# Interface chemistry of a minibinder against a DUF960 protein

The starting design was an 85-residue minibinder, with four helices and a long loop, set against a DUF960 domain-containing protein from Bacillota. All structures and binding effects described here came from computation, not experiment.

Target sequence: MFNGKRYITRGIKENIRVDMQIYMWKLIDKLKRKENFQLDYLQVFKLEPKKIDGLTFQKIIHKQEVEPYSDTKIVSVSDIVSKKIFVISSTDEEGQEYSTMMLSNEY

Starting binder sequence: QTLFEKYVATLTPERARALKLMRVLIQNDPEKMRKLEKLLRMVEERAKNAEASVADPDDSVEFNVELDDSDDAIVDLFFGPAALQ

A model of the two together, with the target as the first chain:
């Protein structure tokens, strides 16, 4: 799962900075390398603001629902967003895997 | 204008200051400097690819990532100076 070409939707392109997109793809790649771990076809990222000592950071909650997993990162980025993001592993008609990052409301 | 200077120009002043400090701290580490440049090139290339696809706004845009385990340290420094490092 999560092999092959990677795509982003218009919603991601218009609402999420490229550096954040790269970071979320990297979090999935780290999970792919985790030994004895079952990947879900659906990866969930909850993005929300986090205030620490009067400064605002980006909180990222990375989850799977079928095989339980949850990890939280707090990162420093310029564009703080509140969004729910899905990354979905799929197979095309020719049997080739691909993955798509989208806003949850685009699902 | 260097790649780093171009990238920090897109940021808030607070984020720009944090990244400039990070760069100063690693400026004498050739491996981390090379990895930072790799990361910044990836950001720029992907941003250009996304804008080139604007002609068909309803289509998904290809976005292949080229990071591996050896990039973890610079990614953690890049994203984490205020909260994680």

The binder gathered around the target helix running from V18 to R33. Binder helix 3 met target V18, D19 and I22, while helix 4 lay along target Y23, K26 and R33. In the long loop between them, binder V61 and F63 made backbone hydrogen bonds with a target strand at I8 and R6. Binder L11, T12 and R15 held the target loop from S76 to S78.

## Helix 4 and its flanking loops

The first step, D69E/G80R, was expected to enhance affinity. The longer glutamate at binder position 69 still lay against target R33 but lost the salt bridge, and the new arginine only grazed target S76. Binder D72 also came to rest on target K26. These small shifts did not clearly explain the gain. Both changes entered the parent sequence, the best design so far and the basis for the next comparison.

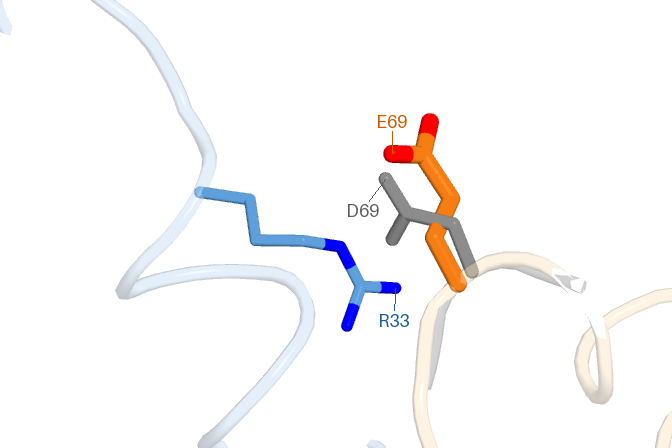
D69E is shown beside target R33, with the old side chain in gray, the new one in orange and the target in blue. Here and below, any dashes link polar atoms that lie close in one sampled model; some don't hold up in repeat predictions, and the text doesn't count them.

With D71Q/V75E, predicted affinity fell sharply. Binder position 71 had no lasting contact in either form. Binder V75 had nestled against target Y23 and K26, whereas glutamate formed a salt bridge with the lysine and left the tyrosine. A charge pair was probably poor compensation for nonpolar contact with an aromatic ring, although the two changes were not separated.

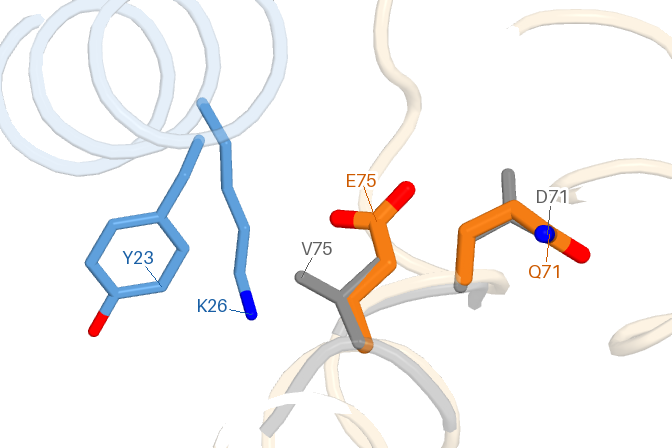
V75E and D71Q are shown with target Y23 and K26.

F79V, made alone, was predicted to bind much more weakly. Valine kept the backbone hydrogen bond to target S76 and the contacts with target Y23, V75 and V77, but no longer reached target D19. Binder T12 also let go of target S78. The large ring seemed to fill the space between the target's helix and loop in a way that a short, branched side chain could not.

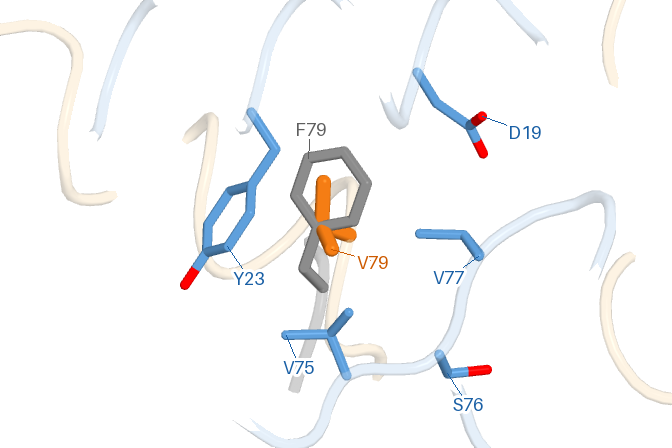
F79V is shown among target D19, Y23, V75, S76 and V77.

The predicted effect of V65M/V75A was strongly negative. Binder V65 had rested on target I22 and W25, but the more flexible methionine found no settled contact. Alanine at binder position 75 kept target K26 and lost target Y23, as glutamate had. Each change removed nonpolar packing, so either could have been responsible.

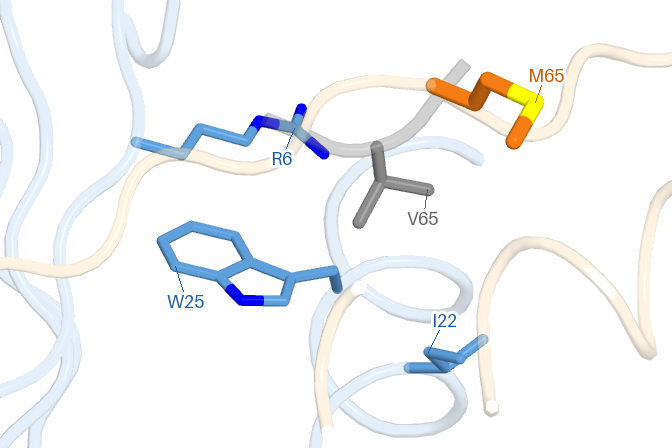
V65M is shown with target R6, I22 and W25.

Under D72G/F79L, the modelled interface deteriorated severely. The binder could not be placed reliably, so its new contacts were unknown. In the parent sequence, D72 had lain against target K26 and K30 and paired with target R33. Glycine removed that charge and may have loosened the helix, while leucine replaced the ring whose loss had already proved costly.

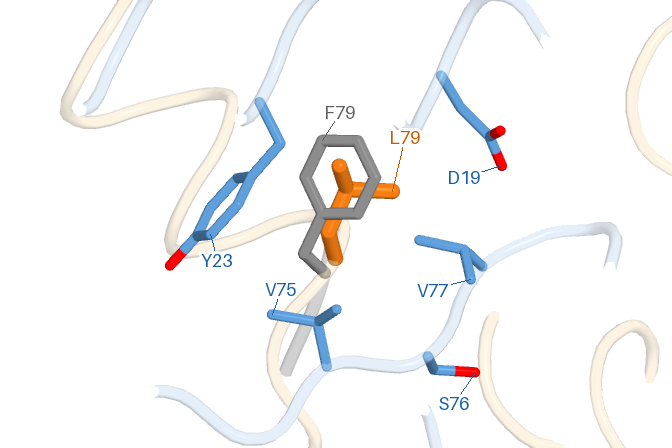
F79L is shown with target D19, Y23, V75, S76 and V77.

## The long loop and the interface edges

S53W/D68E was expected to reduce affinity. Binder S53 had hydrogen-bonded to target K13, and the bulky tryptophan offered no stable contact in exchange. Binder position 68 stayed at the fringe of target R33 with either acid. The lost hydrogen bond was a possible cause, though not an isolated one.

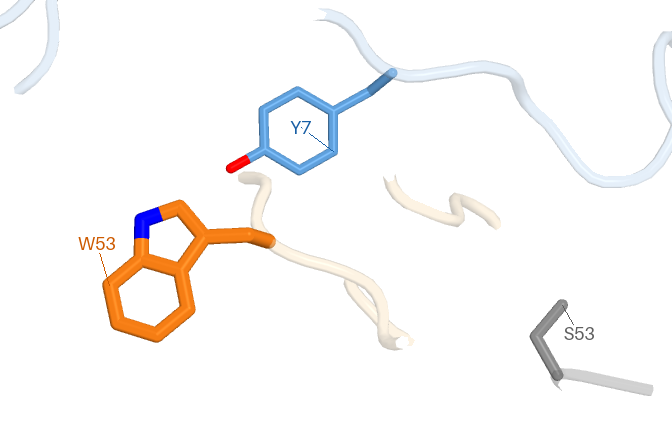
S53W is shown near target Y7, with the old binder laid onto the new pose.

Predicted affinity fell with V65L/V75Y. Leucine at binder position 65 kept target W25 but lost target I22, and tyrosine at binder position 75 touched target I22 and K26 while leaving Y23. Extra bulk appeared to fit less well than the compact valines. Every replacement of binder V75 had now lost target Y23, though always alongside a second change.

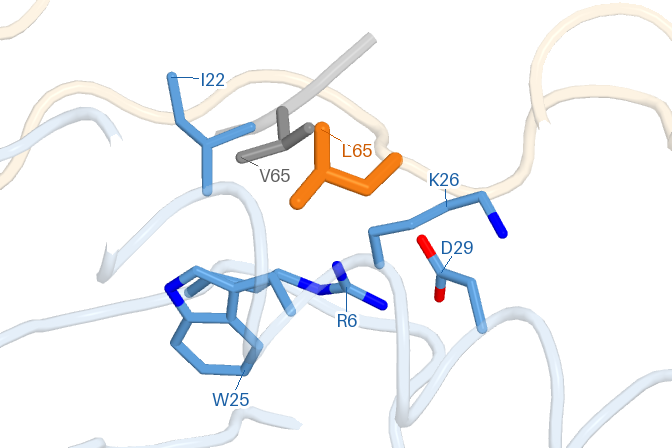
V65L is shown with target R6, I22, W25, K26 and D29.

The step L11M/L39S had a large negative predicted effect. Binder L11 had leaned on target S78 and binder L39 had brushed target I22, and neither replacement held a contact. The whole binder shifted, losing hydrogen bonds to target D19, R17 and S78. A small polar serine may have weakened the packing that positioned the binder's helices, but the methionine could also have contributed.

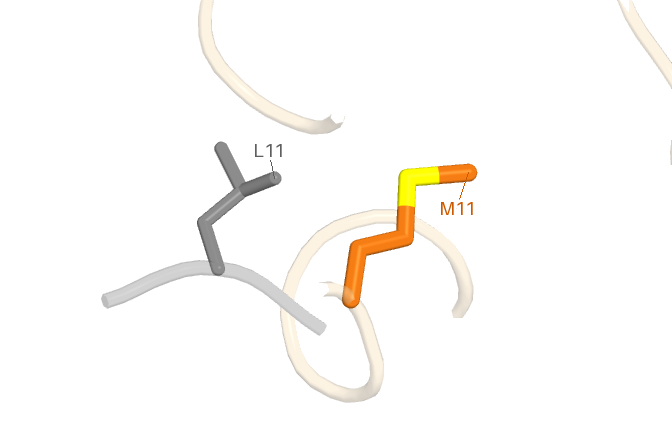
L11M is shown with the old binder laid onto the new pose and no target residue near enough to draw.

With S60P/A82P, the modelled interface improved. Binder S60 had only skimmed target Y7 and I8, whereas proline settled against that tyrosine. Binder P82 made a faint contact with target S76. Elsewhere, binder D58 gained a salt bridge to target R10, while binder S53 lost its bond to target K13, which was evidently dispensable here. Proline restricts the backbone and may have steadied either loop. Both changes joined the parent sequence.

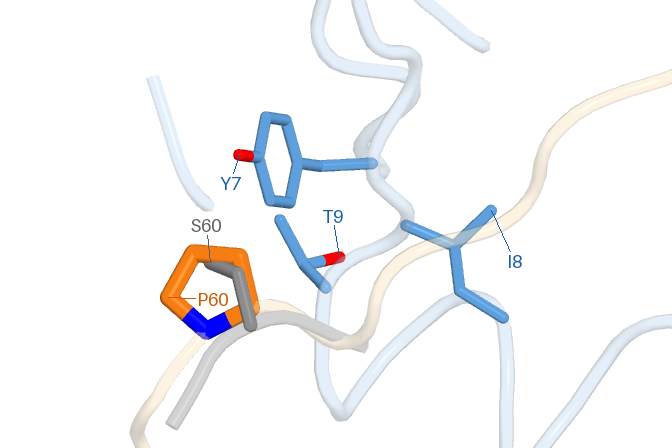
S60P is shown beside target Y7, I8 and T9.

L11A/E62Y left predicted affinity essentially unchanged. Alanine retained only a trace of the contact with target S78, and binder T10 lost its hydrogen bonding to target R17. Tyrosine at binder position 62 kept target Y7 and added target K5. Gains and losses may have cancelled, and the pair was not kept. The tolerance of alanine hinted that L39S had been the more damaging half of L11M/L39S.

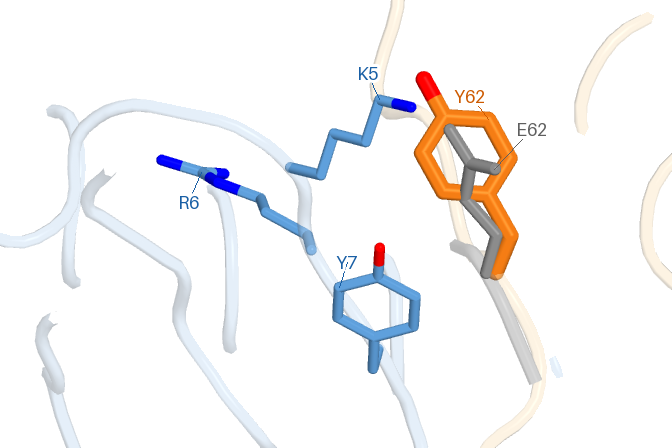
E62Y is shown with target K5, R6 and Y7.

## Around the target helix

The predicted effect of R46I/D58L was about neutral. Binder R46 had been at the limit of contact with target V18, and isoleucine sat against both target V18 and I22, a good chemical match. Leucine at binder position 58, however, gave up the salt bridge to target R10. Better packing may have offset the lost charge pair. The parent sequence stayed as it was.

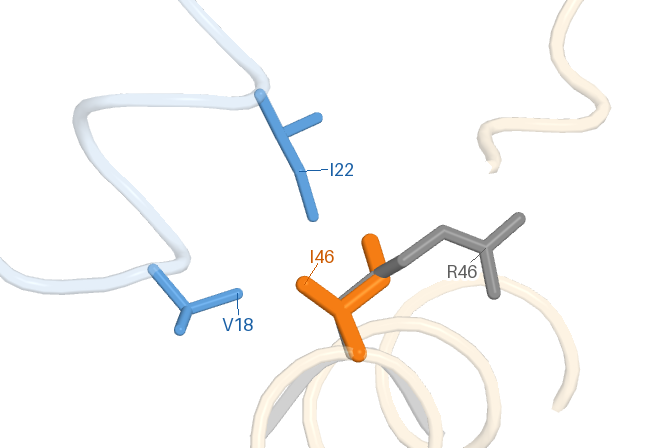
R46I is shown with target V18 and I22.

The L21R/F63L variant was predicted to bind more weakly. Binder position 21 made no persistent contact before or after. Binder F63 had fitted among target I8, V18, Q21, I22 and W25 while its backbone bonded to target R6. Leucine lost that bond and only glanced off target R6 and W25. This made F63L the likelier cause, since the ring had linked the target's strand and helix.

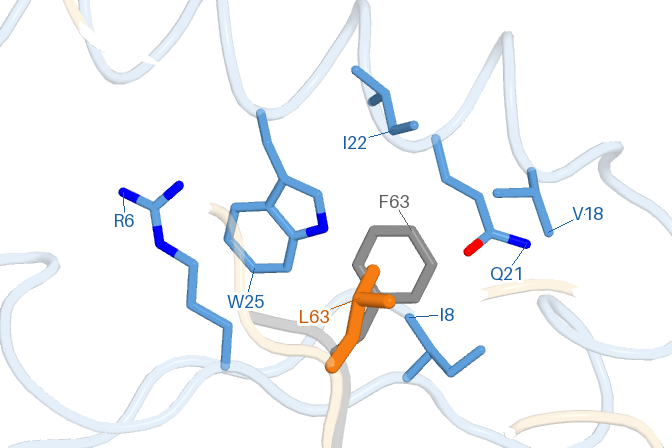
F63L is shown among target R6, I8, V18, Q21, I22 and W25.

For F63Y/D71H, the modelled interface deteriorated. Tyrosine preserved the backbone bond to target R6 and the packing with target I22 and W25, but lost target I8, V18 and Q21. Histidine at binder position 71 dropped a marginal contact with target K26. The largely nonpolar pocket probably accommodated the added hydroxyl poorly, although removing an acid near the lysine may also have mattered.

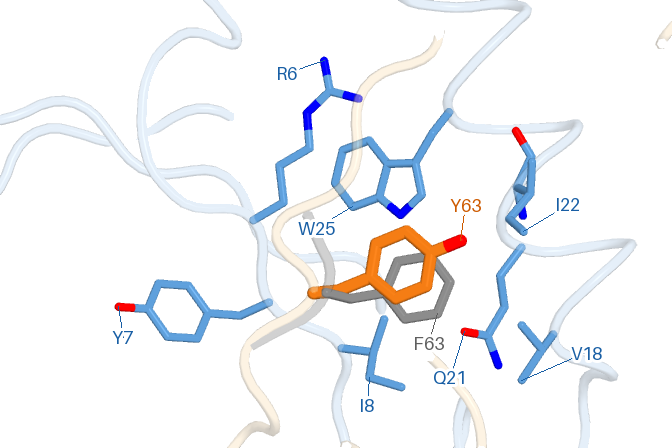
F63Y is shown among target R6, Y7, I8, V18, Q21, I22 and W25.

R15A/D72Y was expected to reduce affinity greatly. Binder R15 had stretched along target S76, V77 and S78 and hydrogen-bonded to the S76 backbone, whereas alanine reached only target V77. Tyrosine at binder position 72 gained a hydrogen bond to target D29 but forfeited the salt bridges to target K26 and R33. Both changes removed well-matched polar interactions, and their shares of the loss could not be told apart.

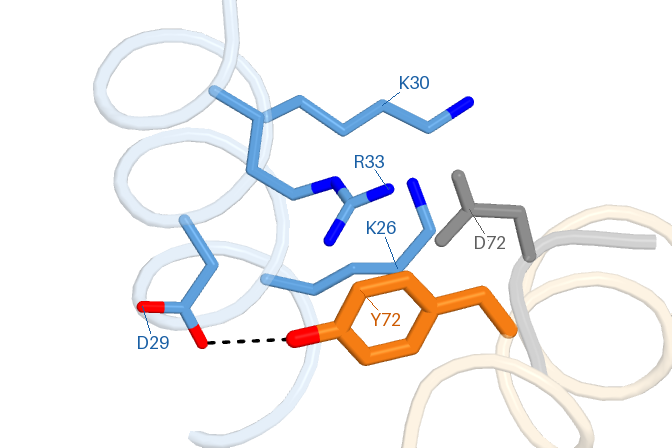
D72Y is shown with target K26, D29, K30 and R33.

Predicted affinity rose with the single change R46Q. Glutamine lay against target V18, which arginine had scarcely reached. Binder A50 gained a backbone hydrogen bond to target K13, and binder L39 took over from M42 and V43 against target I22. A shorter, uncharged side chain may have let helix 3 seat better. Isoleucine had brought similar contacts, with any benefit perhaps masked by D58L. R46Q was carried into the parent sequence.

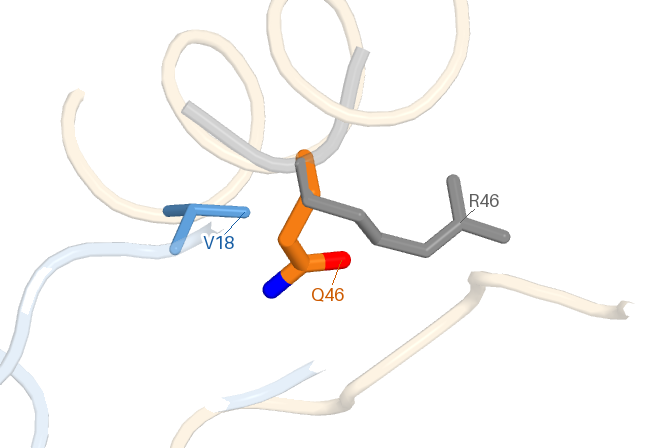
R46Q is shown beside target V18.

R80K made no appreciable difference to predicted affinity. Lysine, like arginine, made only glancing contact with target S76, so this peripheral position seemed indifferent to which basic side chain it carried. The parent sequence kept arginine.

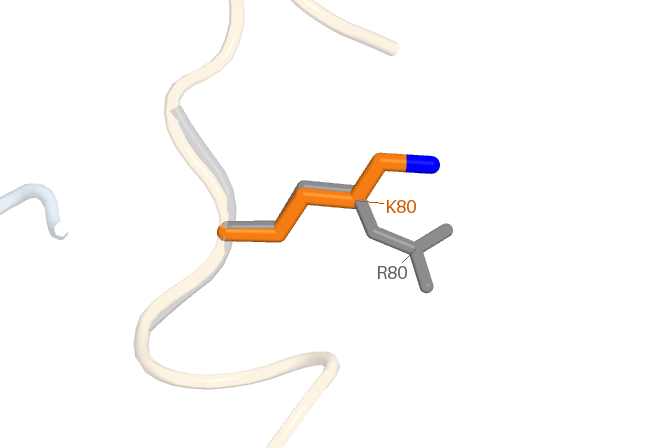
R80K is shown with no target residue near enough to draw.

## The whole interface

The best design overall carried R46Q/S60P/D69E/G80R/A82P. It was predicted to bind far more tightly than the starting design, and its interface was modelled with confidence.

Final binder sequence: QTLFEKYVATLTPERARALKLMRVLIQNDPEKMRKLEKLLRMVEEQAKNAEASVADPDDPVEFNVELDESDDAIVDLFFRPPALQ

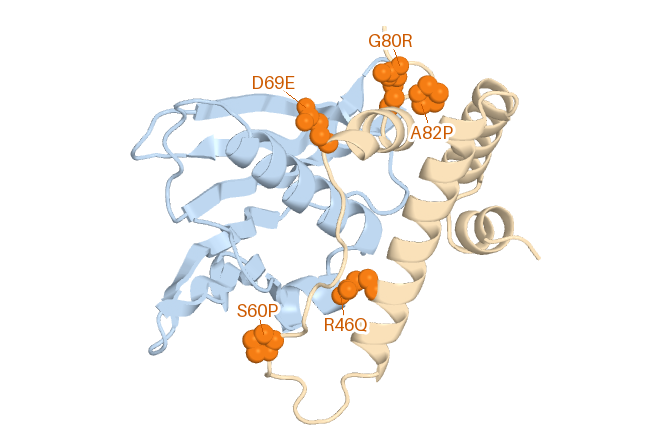
The whole final complex is shown with the target in pale blue, the binder in pale orange and the side chains that differ from the start as orange spheres.

The predictions favored a binder that gripped the target helix with two phenylalanines, each paired with a backbone hydrogen bond. Binder F79 belonged against target D19, Y23, V75 and V77, and binder F63 among target I8, Q21, I22 and W25. Beside target V18, binder position 46 did better with neutral glutamine than with arginine. The preferences at positions 79 and 46 rested on single changes, while the others were inferred from pairs.

Around these anchors, the predictions favored compact valines at binder positions 65 and 75, an acid at 72 facing target K26 and R33, and arginine at 15 along the target's S76 to S78 loop. Prolines at binder positions 60 and 82 helped as a pair, as did E69 with R80. The changes to avoid were shrinking either phenylalanine, adding a hydroxyl to binder F63, resizing the valines or charging binder V75, stripping away binder R15 or D72, and probably putting a small polar residue in place of binder L39.